Engineer: The target is a PAS fold-3 domain-containing protein from Rhizobiaceae: MDDPALSGRETMKTDDALALLAAFVGRNDCPACSPVIEVLCSLPLSGVWKSELASGLLFWSPAVFDIYGFEQAEGPINFSRGMGSYHPEDREPLFEVIDRATRDRHGFSFNLRIKPGHATDDDDGWIFIRTEARFHVNEQGLDEIYGSVGISGSDERFIRTA

The starting nanobody, numbered sequentially along its chain, is: QVQLVESGGGLVQAGDSLRLSCAASGRTYLIDAMGWFRQAPGKERERVASIDTLDGTTDYADSVKGRFTISRDNAKRTLYLQMNTLKPEDTAVYYCAALDFEGNLYWGQGTQVTVSS

Backbone model:
């Protein structure tokens, strides 16, 4: 069974990782959270990320930059730039699940295609990535989504609500 | 799919100030840039000011530089245009515009600004 809910005992449990990510993205200067956030950001197989939907800003751990093939950067990028990496056929389904997650206040997971920005490949440079995401309302009452991402070993395209 | 609604237009005297607002809704997280345009009767629509959503870089038409200020409240999904020292030549319908990452432009319905001498 390759469902996202059943994957991965090699990493921290999904609920624990997402709880720590939520602390990271909500309280950047939390002293008790900082060492755990640093460990999560150092994991070679998974990146963590947060999206502030109202501002259009996307915050990535270093591993996410590597997965997407972007130059490392301090601070956020445009959410739209991250979406530009996705295969055109995968974009509208992705936007639809984000709309539903925001409206219905639930998470999602997917296995979809991106083309890394610094890949040497031409029209065949698509790779699958696996994402687990959760919905959160921050301390200012604004909608956020956050989660993890990794390079997927599966080419089975899917999107699921959680 | 982004919807834009302008407000704050009206009739004012030359030299007055006015602030326009543009409320954005829908998939606003796909927007790379926003701006204000204006169109006076019988004239082509012209860019007034623009702002990049990531770094906040602004650009202004020469005719409004130093008098108008564009700003954005990311948390409220609202774009502003502060118009100071208004002149009769600023009379126009003002439009909010947004550019998404695929090159699509979205427009509001416009708000009338009339500056009498």
């Amino acid at each position: 069974m390759d469902d996202p809910a059943l994957s991965g005992r090699e990493t921290m449990k999904t609920d624990d990782a997402l709880a720590l990510l939520a602390a990271f993205v909500g309280r950047n200067d939390c002293p008790a959270c900082s060492p755990v956030i640093e460990v999560l950001c150092s994991l070679p197989l998974s990146g963590v990320w947060k999206s502030e939907l109202a501002s259009g800003l996307l915050f990535w751990s270093p591993a996410v930059f590597d997965i997407y093939g972007f130059e490392q950067a301090e601070g956020p990028i445009n959410f739209s730039r991250g979406m530009g990496s996705y295969h055109p056929e995968d974009r509208e389904p992705l936007f639809e699940v984000i709309d539903r997650a925001t409206r219905d206040r639930h998470g999602f997971s997917f296995n979809l295609r991106i083309k890394p920005g610094h890949a040497t490949d031409d029209d065949d440079g698509w790779i699958f990535i696996r994402t687990e995401a959760r919905f959160h309302v921050n301390e200012q009452g604004l909608d956020e989504i956050y989660g993890s991402v990794g390079i997927s070993g599966s080419d089975e395209r899917f999107i699921r609500t959680a | 799919q982004v919807q834009l609604v302008e407000s704050g237009g009206g009739l004012v005297q030359a030299g007055d100030s006015l602030r326009l607002s543009c409320a954005a809704s829908g998939r606003t997280y796909l927007i790379d840039a926003m701006g204000w345009f204006r169109q006076a009767p019988g004239k082509e629509r012209e860019r007034v000011a623009s702002i990049d959503t990531l770094d906040g870089t602004t650009d202004y038409a020469d005719s409004v530089k130093g008098r108008f200020t564009i700003s954005r409240d990311n948390a409220k999904r609202t774009l502003y245009l502060q118009m100071n020292t208004l002149k009769p030549e600023d009379t126009a319908v003002y439009y909010c515009a947004a550019l998404d990452f695929e090159g699509n432009l979205y427009w509001g319905q416009g708000t009338q600004v009339t500056v009498s001498s």

Analyst: Every structure and binding effect here is a computer prediction, not a measurement.

Engineer: What do the nanobody mutations T28I and G103D do?

Analyst: T28 in CDR1 grazes target L53 and A54, while G103 in CDR3 has no lasting contact. Predicted affinity increases, making this candidate the parent. I28 rests against target A54, and D103 stays uninvolved. Extra nonpolar contact may help, though neither mutation is tested alone.

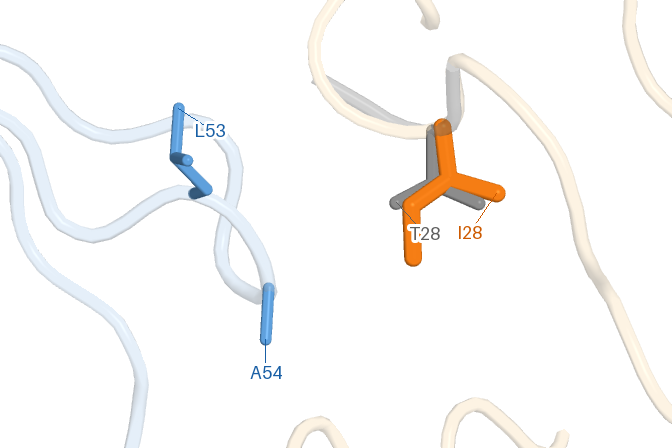
T28I beside target L53 and A54, with the old side chain gray, the new one orange and target residues blue. The close-ups each come from a single predicted structure, whose polar contacts are dashed; the discussion ignores those that don't recur across predictions.

Engineer: What about D32Y with L54F?

Analyst: D32 in CDR1 hydrogen-bonds to target N78 and S80, and L54 in CDR2 lies against target P76 and I77. Computed binding goes down, so the parent stays. F54 reaches further, adding target L57 and N78, but Y32 loses the hydrogen bonds, as does the nanobody's Y29 with target D99. The broader contact may not repay those losses.

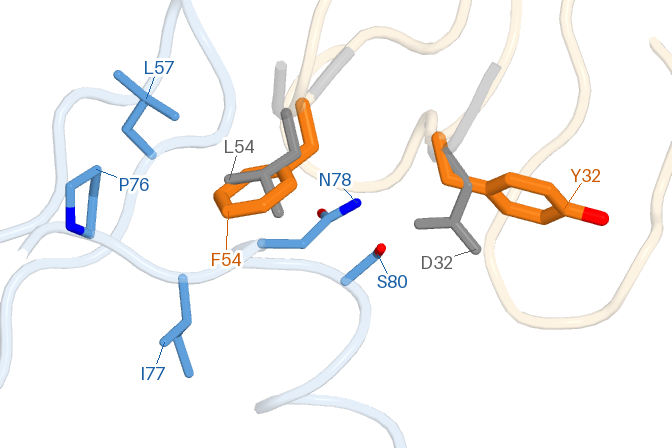
L54F and D32Y near target L57, P76, I77, N78 and S80.

Engineer: And F101S alone?

Analyst: F101 in CDR3 covers target S80, M83, G84, R91 and F95. The candidate is predicted to bind better and becomes the parent. S101 only brushes target S80, and the nanobody's E102 loses its salt bridge to target R91. Elsewhere, framework R77 pairs with target D143 and CDR2's T53 meets target G56. The binder may settle differently, but the contacts don't clearly explain the gain.

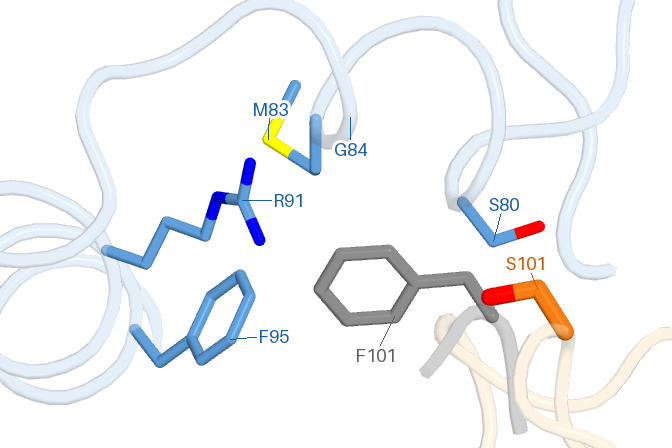
F101S facing target S80, M83, G84, R91 and F95.

Engineer: How does L30Y fare alongside L54N?

Analyst: L30 in CDR1 leans on target F95, and L54 on target P76 and I77. The modelled interaction gets much weaker, and the candidate is dropped. It has no reliable placement, so new contacts are unknown. Both mutations put polar groups against nonpolar surface, a plausible cost.

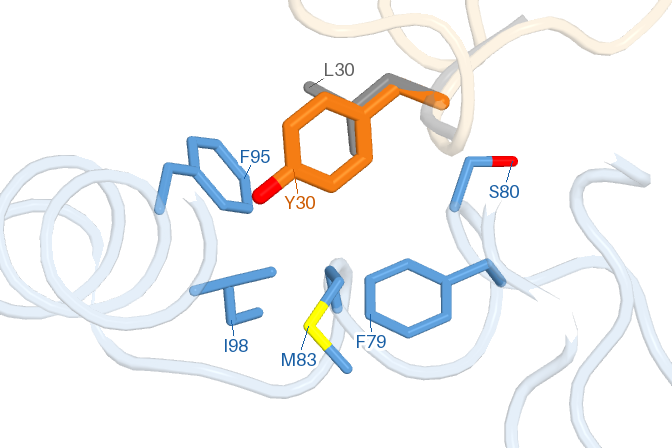
L30Y, overlaid on the parent's pose, near target F79, S80, M83, F95 and I98.

Engineer: Suppose CDR1 takes I28V, Y29L and L30F together.

Analyst: I28 touches target A54, and L30 target F95. Y29 nestles against target L53, F79 and I98, hydrogen-bonding to target D99 and the F95 backbone. Predicted affinity decreases sharply, leaving the parent in place. No trustworthy pose emerges. All the replacements are hydrophobic, so shape probably matters here as well as greasiness.

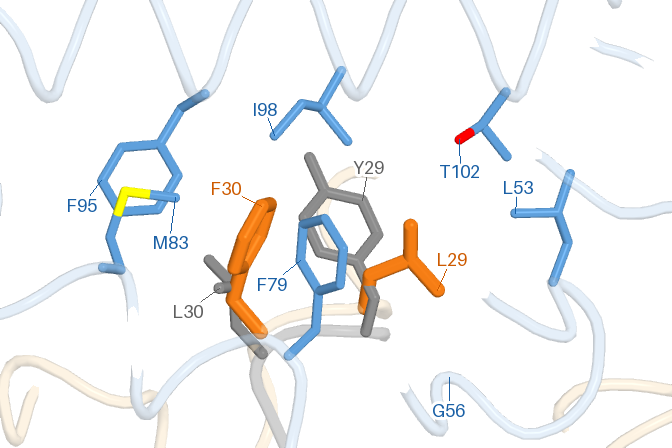
Y29L and L30F amid target L53, G56, F79, M83, F95, I98 and T102.

Engineer: What happens with T57S, D100A and S101F?

Analyst: T57 in CDR2 and D100 in CDR3 have no stable partners, and S101 skims target S80. Computed binding goes up, and all three mutations carry forward. F101 again covers target S80, M83, G84, R91 and F95, and E102 regains its salt bridge to target R91. S57 and A100 make no regular contact. Since removing this phenylalanine helped earlier, its value may depend on its neighbours, perhaps on losing the charge at 100.

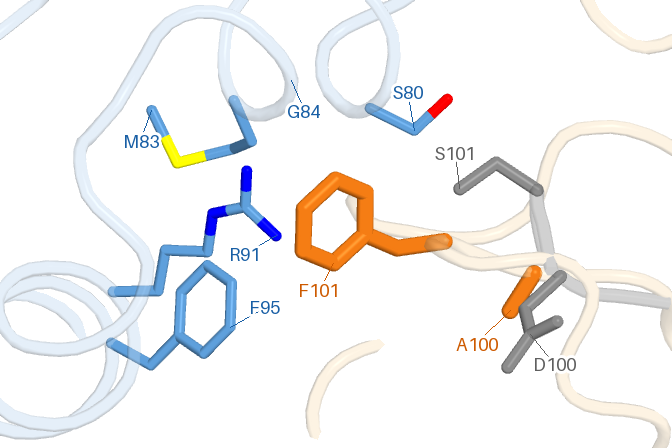
S101F and D100A near target S80, M83, G84, R91 and F95.

Engineer: How about L30Y, L54I and E102Q?

Analyst: L30 now contacts target F79 and F95, L54 meets target P76 and I77, and E102 pairs with target R91. This candidate is predicted to bind far worse and is set aside. Y30 keeps only target F95, I54 trades target P76 for N78, and neutral Q102 hardly reaches the arginine. Poorer packing and the missing salt bridge likely outweigh the hydrogen bonds that Y29 regains.

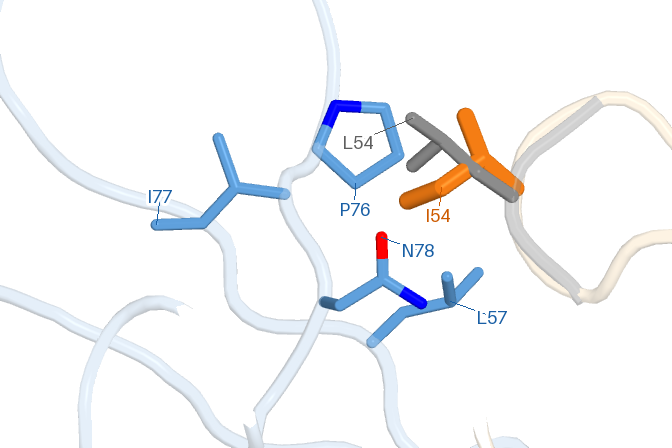
L54I beside target L57, P76, I77 and N78.

Engineer: What comes of M34L, L54A and L105T?

Analyst: Of these, only L54 consistently touches the target, at P76 and I77. The modelled interaction gets weaker, so the parent stands. A54 merely grazes target L57 and N78, while L34 and T105 stay out of the interface. Alanine is probably too short to cover that loop, though the other mutations could act indirectly.

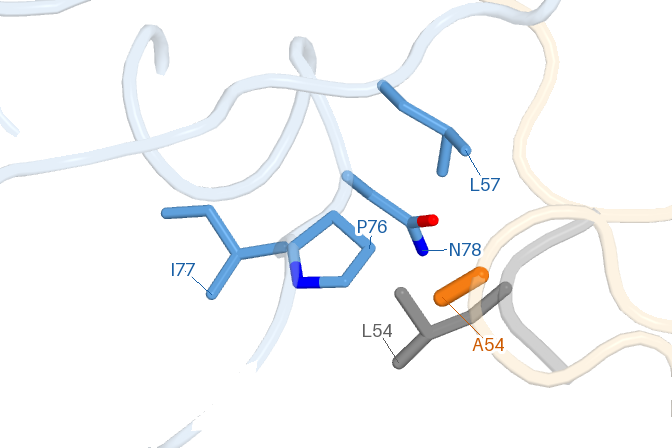
L54A near target L57, P76, I77 and N78.

Engineer: And Y29T, L30A and T53A?

Analyst: Y29 sits against target L53, F79 and I98, L30 against target F79 and F95, and T53 against target G56. Computed binding goes down steeply, and none is kept. The pose is too uncertain to read. Shrinking all three side chains plausibly leaves the target's hydrophobic patch uncovered.

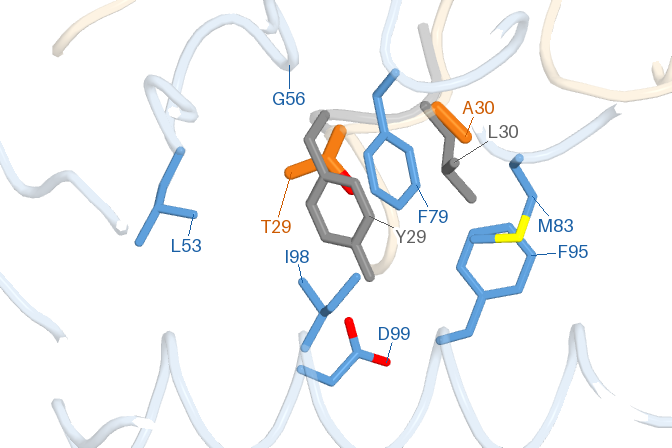
Y29T and L30A among target L53, G56, F79, M83, F95, I98 and D99.

Engineer: What is the effect of R27L, Y29P and L30M?

Analyst: R27 in CDR1 forms salt bridges with target E92 and D99 and lies along target F95. Y29 and L30 cover the adjoining patch around target F79. Predicted affinity decreases greatly, and the parent remains. There is no dependable pose, but leucine cannot pair with acids, and proline may distort the loop as well as removing the aromatic ring.

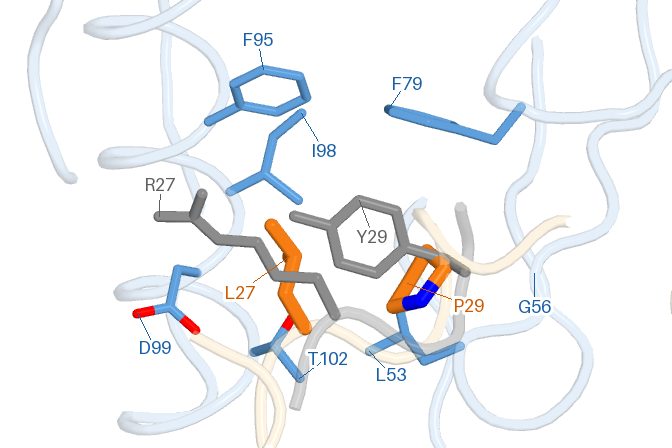
Y29P and R27L near target L53, G56, F79, F95, I98, D99 and T102.

Engineer: Where do Y29F, D32N and F101R lead?

Analyst: Y29 contacts target L53, F79 and I98, D32 hydrogen-bonds to target S80, and F101 spans the surface from target S80 to F95. The candidate is predicted to bind much worse and is discarded. F29 and N32 preserve those contacts. R101 holds only target S80, hydrogen-bonding to its backbone, and brings positive charge close to target R91. Repulsion is the likeliest cause, since serine also gave up this packing without a penalty.

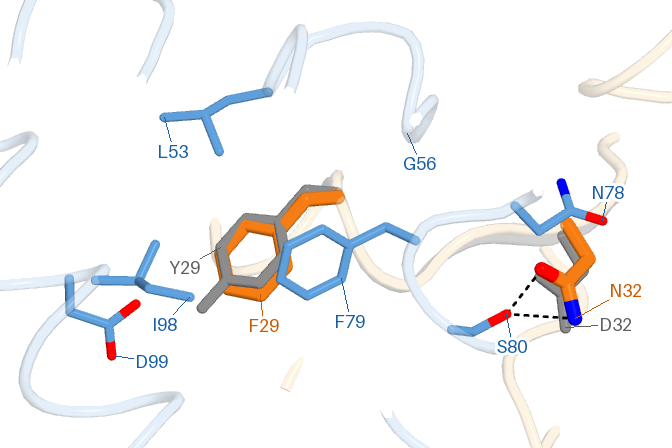
Y29F and D32N with target L53, G56, N78, F79, S80, I98 and D99.

Engineer: What does D32H do by itself?

Analyst: D32 has its hydrogen bond to target S80. Computed binding is essentially unchanged, and the parent keeps aspartate. H32 leans on target N78 instead, and T53 swaps its contact with target G56 for a hydrogen bond to that asparagine. The exchanges seem to balance, suggesting the original bond is replaceable.

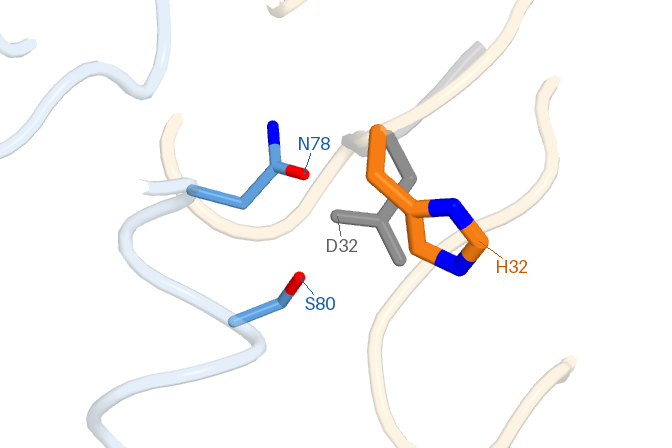
D32H beside target N78 and S80.

Engineer: How do R27S and Y29H turn out?

Analyst: R27 pairs with target E92 and D99, and Y29 lies on target L53, F79 and I98. The modelled interaction gets far weaker, so neither mutation stays. No convincing pose is found. Serine removes the positive charge, and histidine offers a smaller, more polar ring to a greasy surface; either could be responsible.

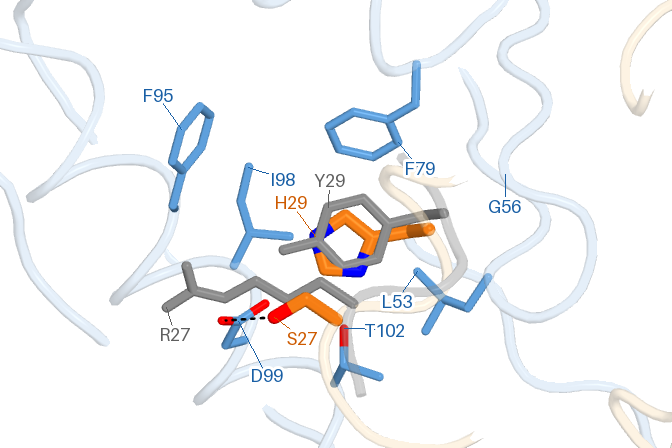
Y29H and R27S near target L53, G56, F79, F95, I98, D99 and T102.

Engineer: What about R27Y, F101L and E102Q?

Analyst: R27 bridges to target E92 and D99, E102 to target R91, and F101 covers the surface around target M83. Predicted affinity decreases by a wide margin, and the parent holds. Y27 still lies along target E92, F95 and D99 and hydrogen-bonds to E92, but has no charge. L101 retains just target S80 and F95, and Q102 scarcely meets target R91. Losing salt bridges from both loops probably contributes.

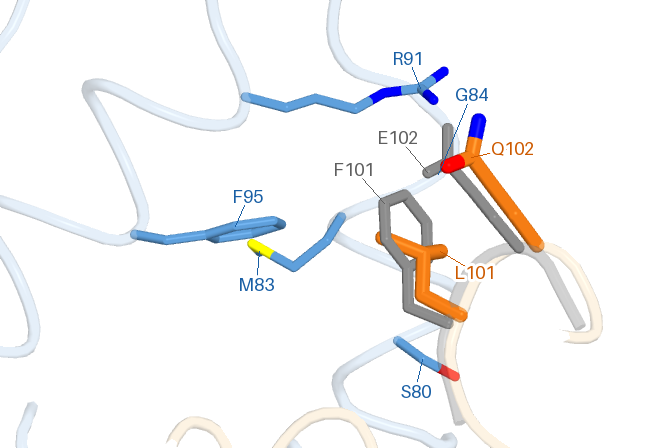
F101L and E102Q facing target S80, M83, G84, R91 and F95.

Engineer: And Y29M with L54M?

Analyst: Y29 touches target L53, F79 and I98, and L54 target P76 and I77. Computed binding goes down, so the candidate is not adopted. M29 keeps the same partners, while M54 loses target P76 and picks up target L57 and N78. Flexible methionines may fit less snugly, though the contacts don't settle which mutation matters.

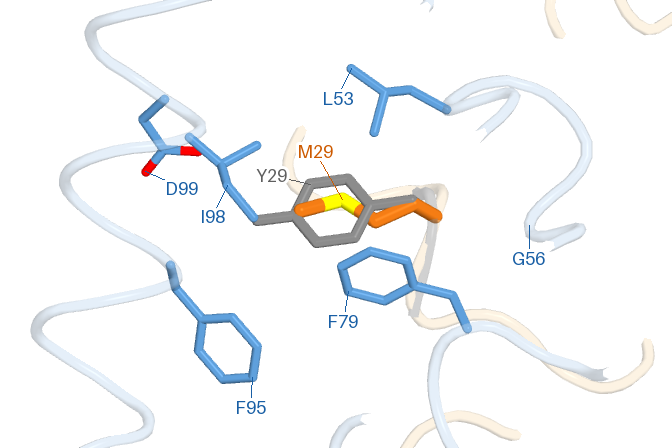
Y29M amid target L53, G56, F79, F95, I98 and D99.

Engineer: Which design comes out best overall?

Analyst: The one carrying T28I, T57S, D100A and G103D, with F101 restored. It is predicted to bind far better than the starting nanobody, with a confidently modelled interface. Of its mutations, only I28 steadily touches the target.

Its sequence is: QVQLVESGGGLVQAGDSLRLSCAASGRIYLIDAMGWFRQAPGKERERVASIDTLDGSTDYADSVKGRFTISRDNAKRTLYLQMNTLKPEDTAVYYCAALAFEDNLYWGQGTQVTVSS

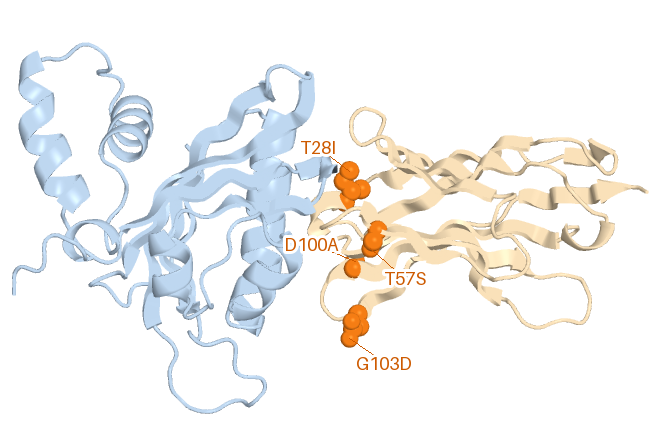
The final complex, with the target pale blue, the binder pale orange and side chains that differ from the start as orange spheres.

Engineer: So what does this target want from a binder?

Analyst: The predictions favor a CDR1 that covers the hydrophobic patch of target L53, F79, F95 and I98, using an aromatic ring at 29 and leucine at 30, with isoleucine at 28 against target A54. They also favor complementary charges: R27 facing target E92 and D99, E102 facing target R91, and framework R77 near target D143. Leucine at 54 suits target P76 and I77. Position 32 accepts aspartate or histidine, and 101 can take phenylalanine or serine, depending on context.

They disfavor shrinking or reshaping 29 and 30, neutralizing 27 or 102, replacing leucine at 54, and placing positive charge at 101 beside target R91. Those warnings come from combined mutations, so each position's share remains an inference.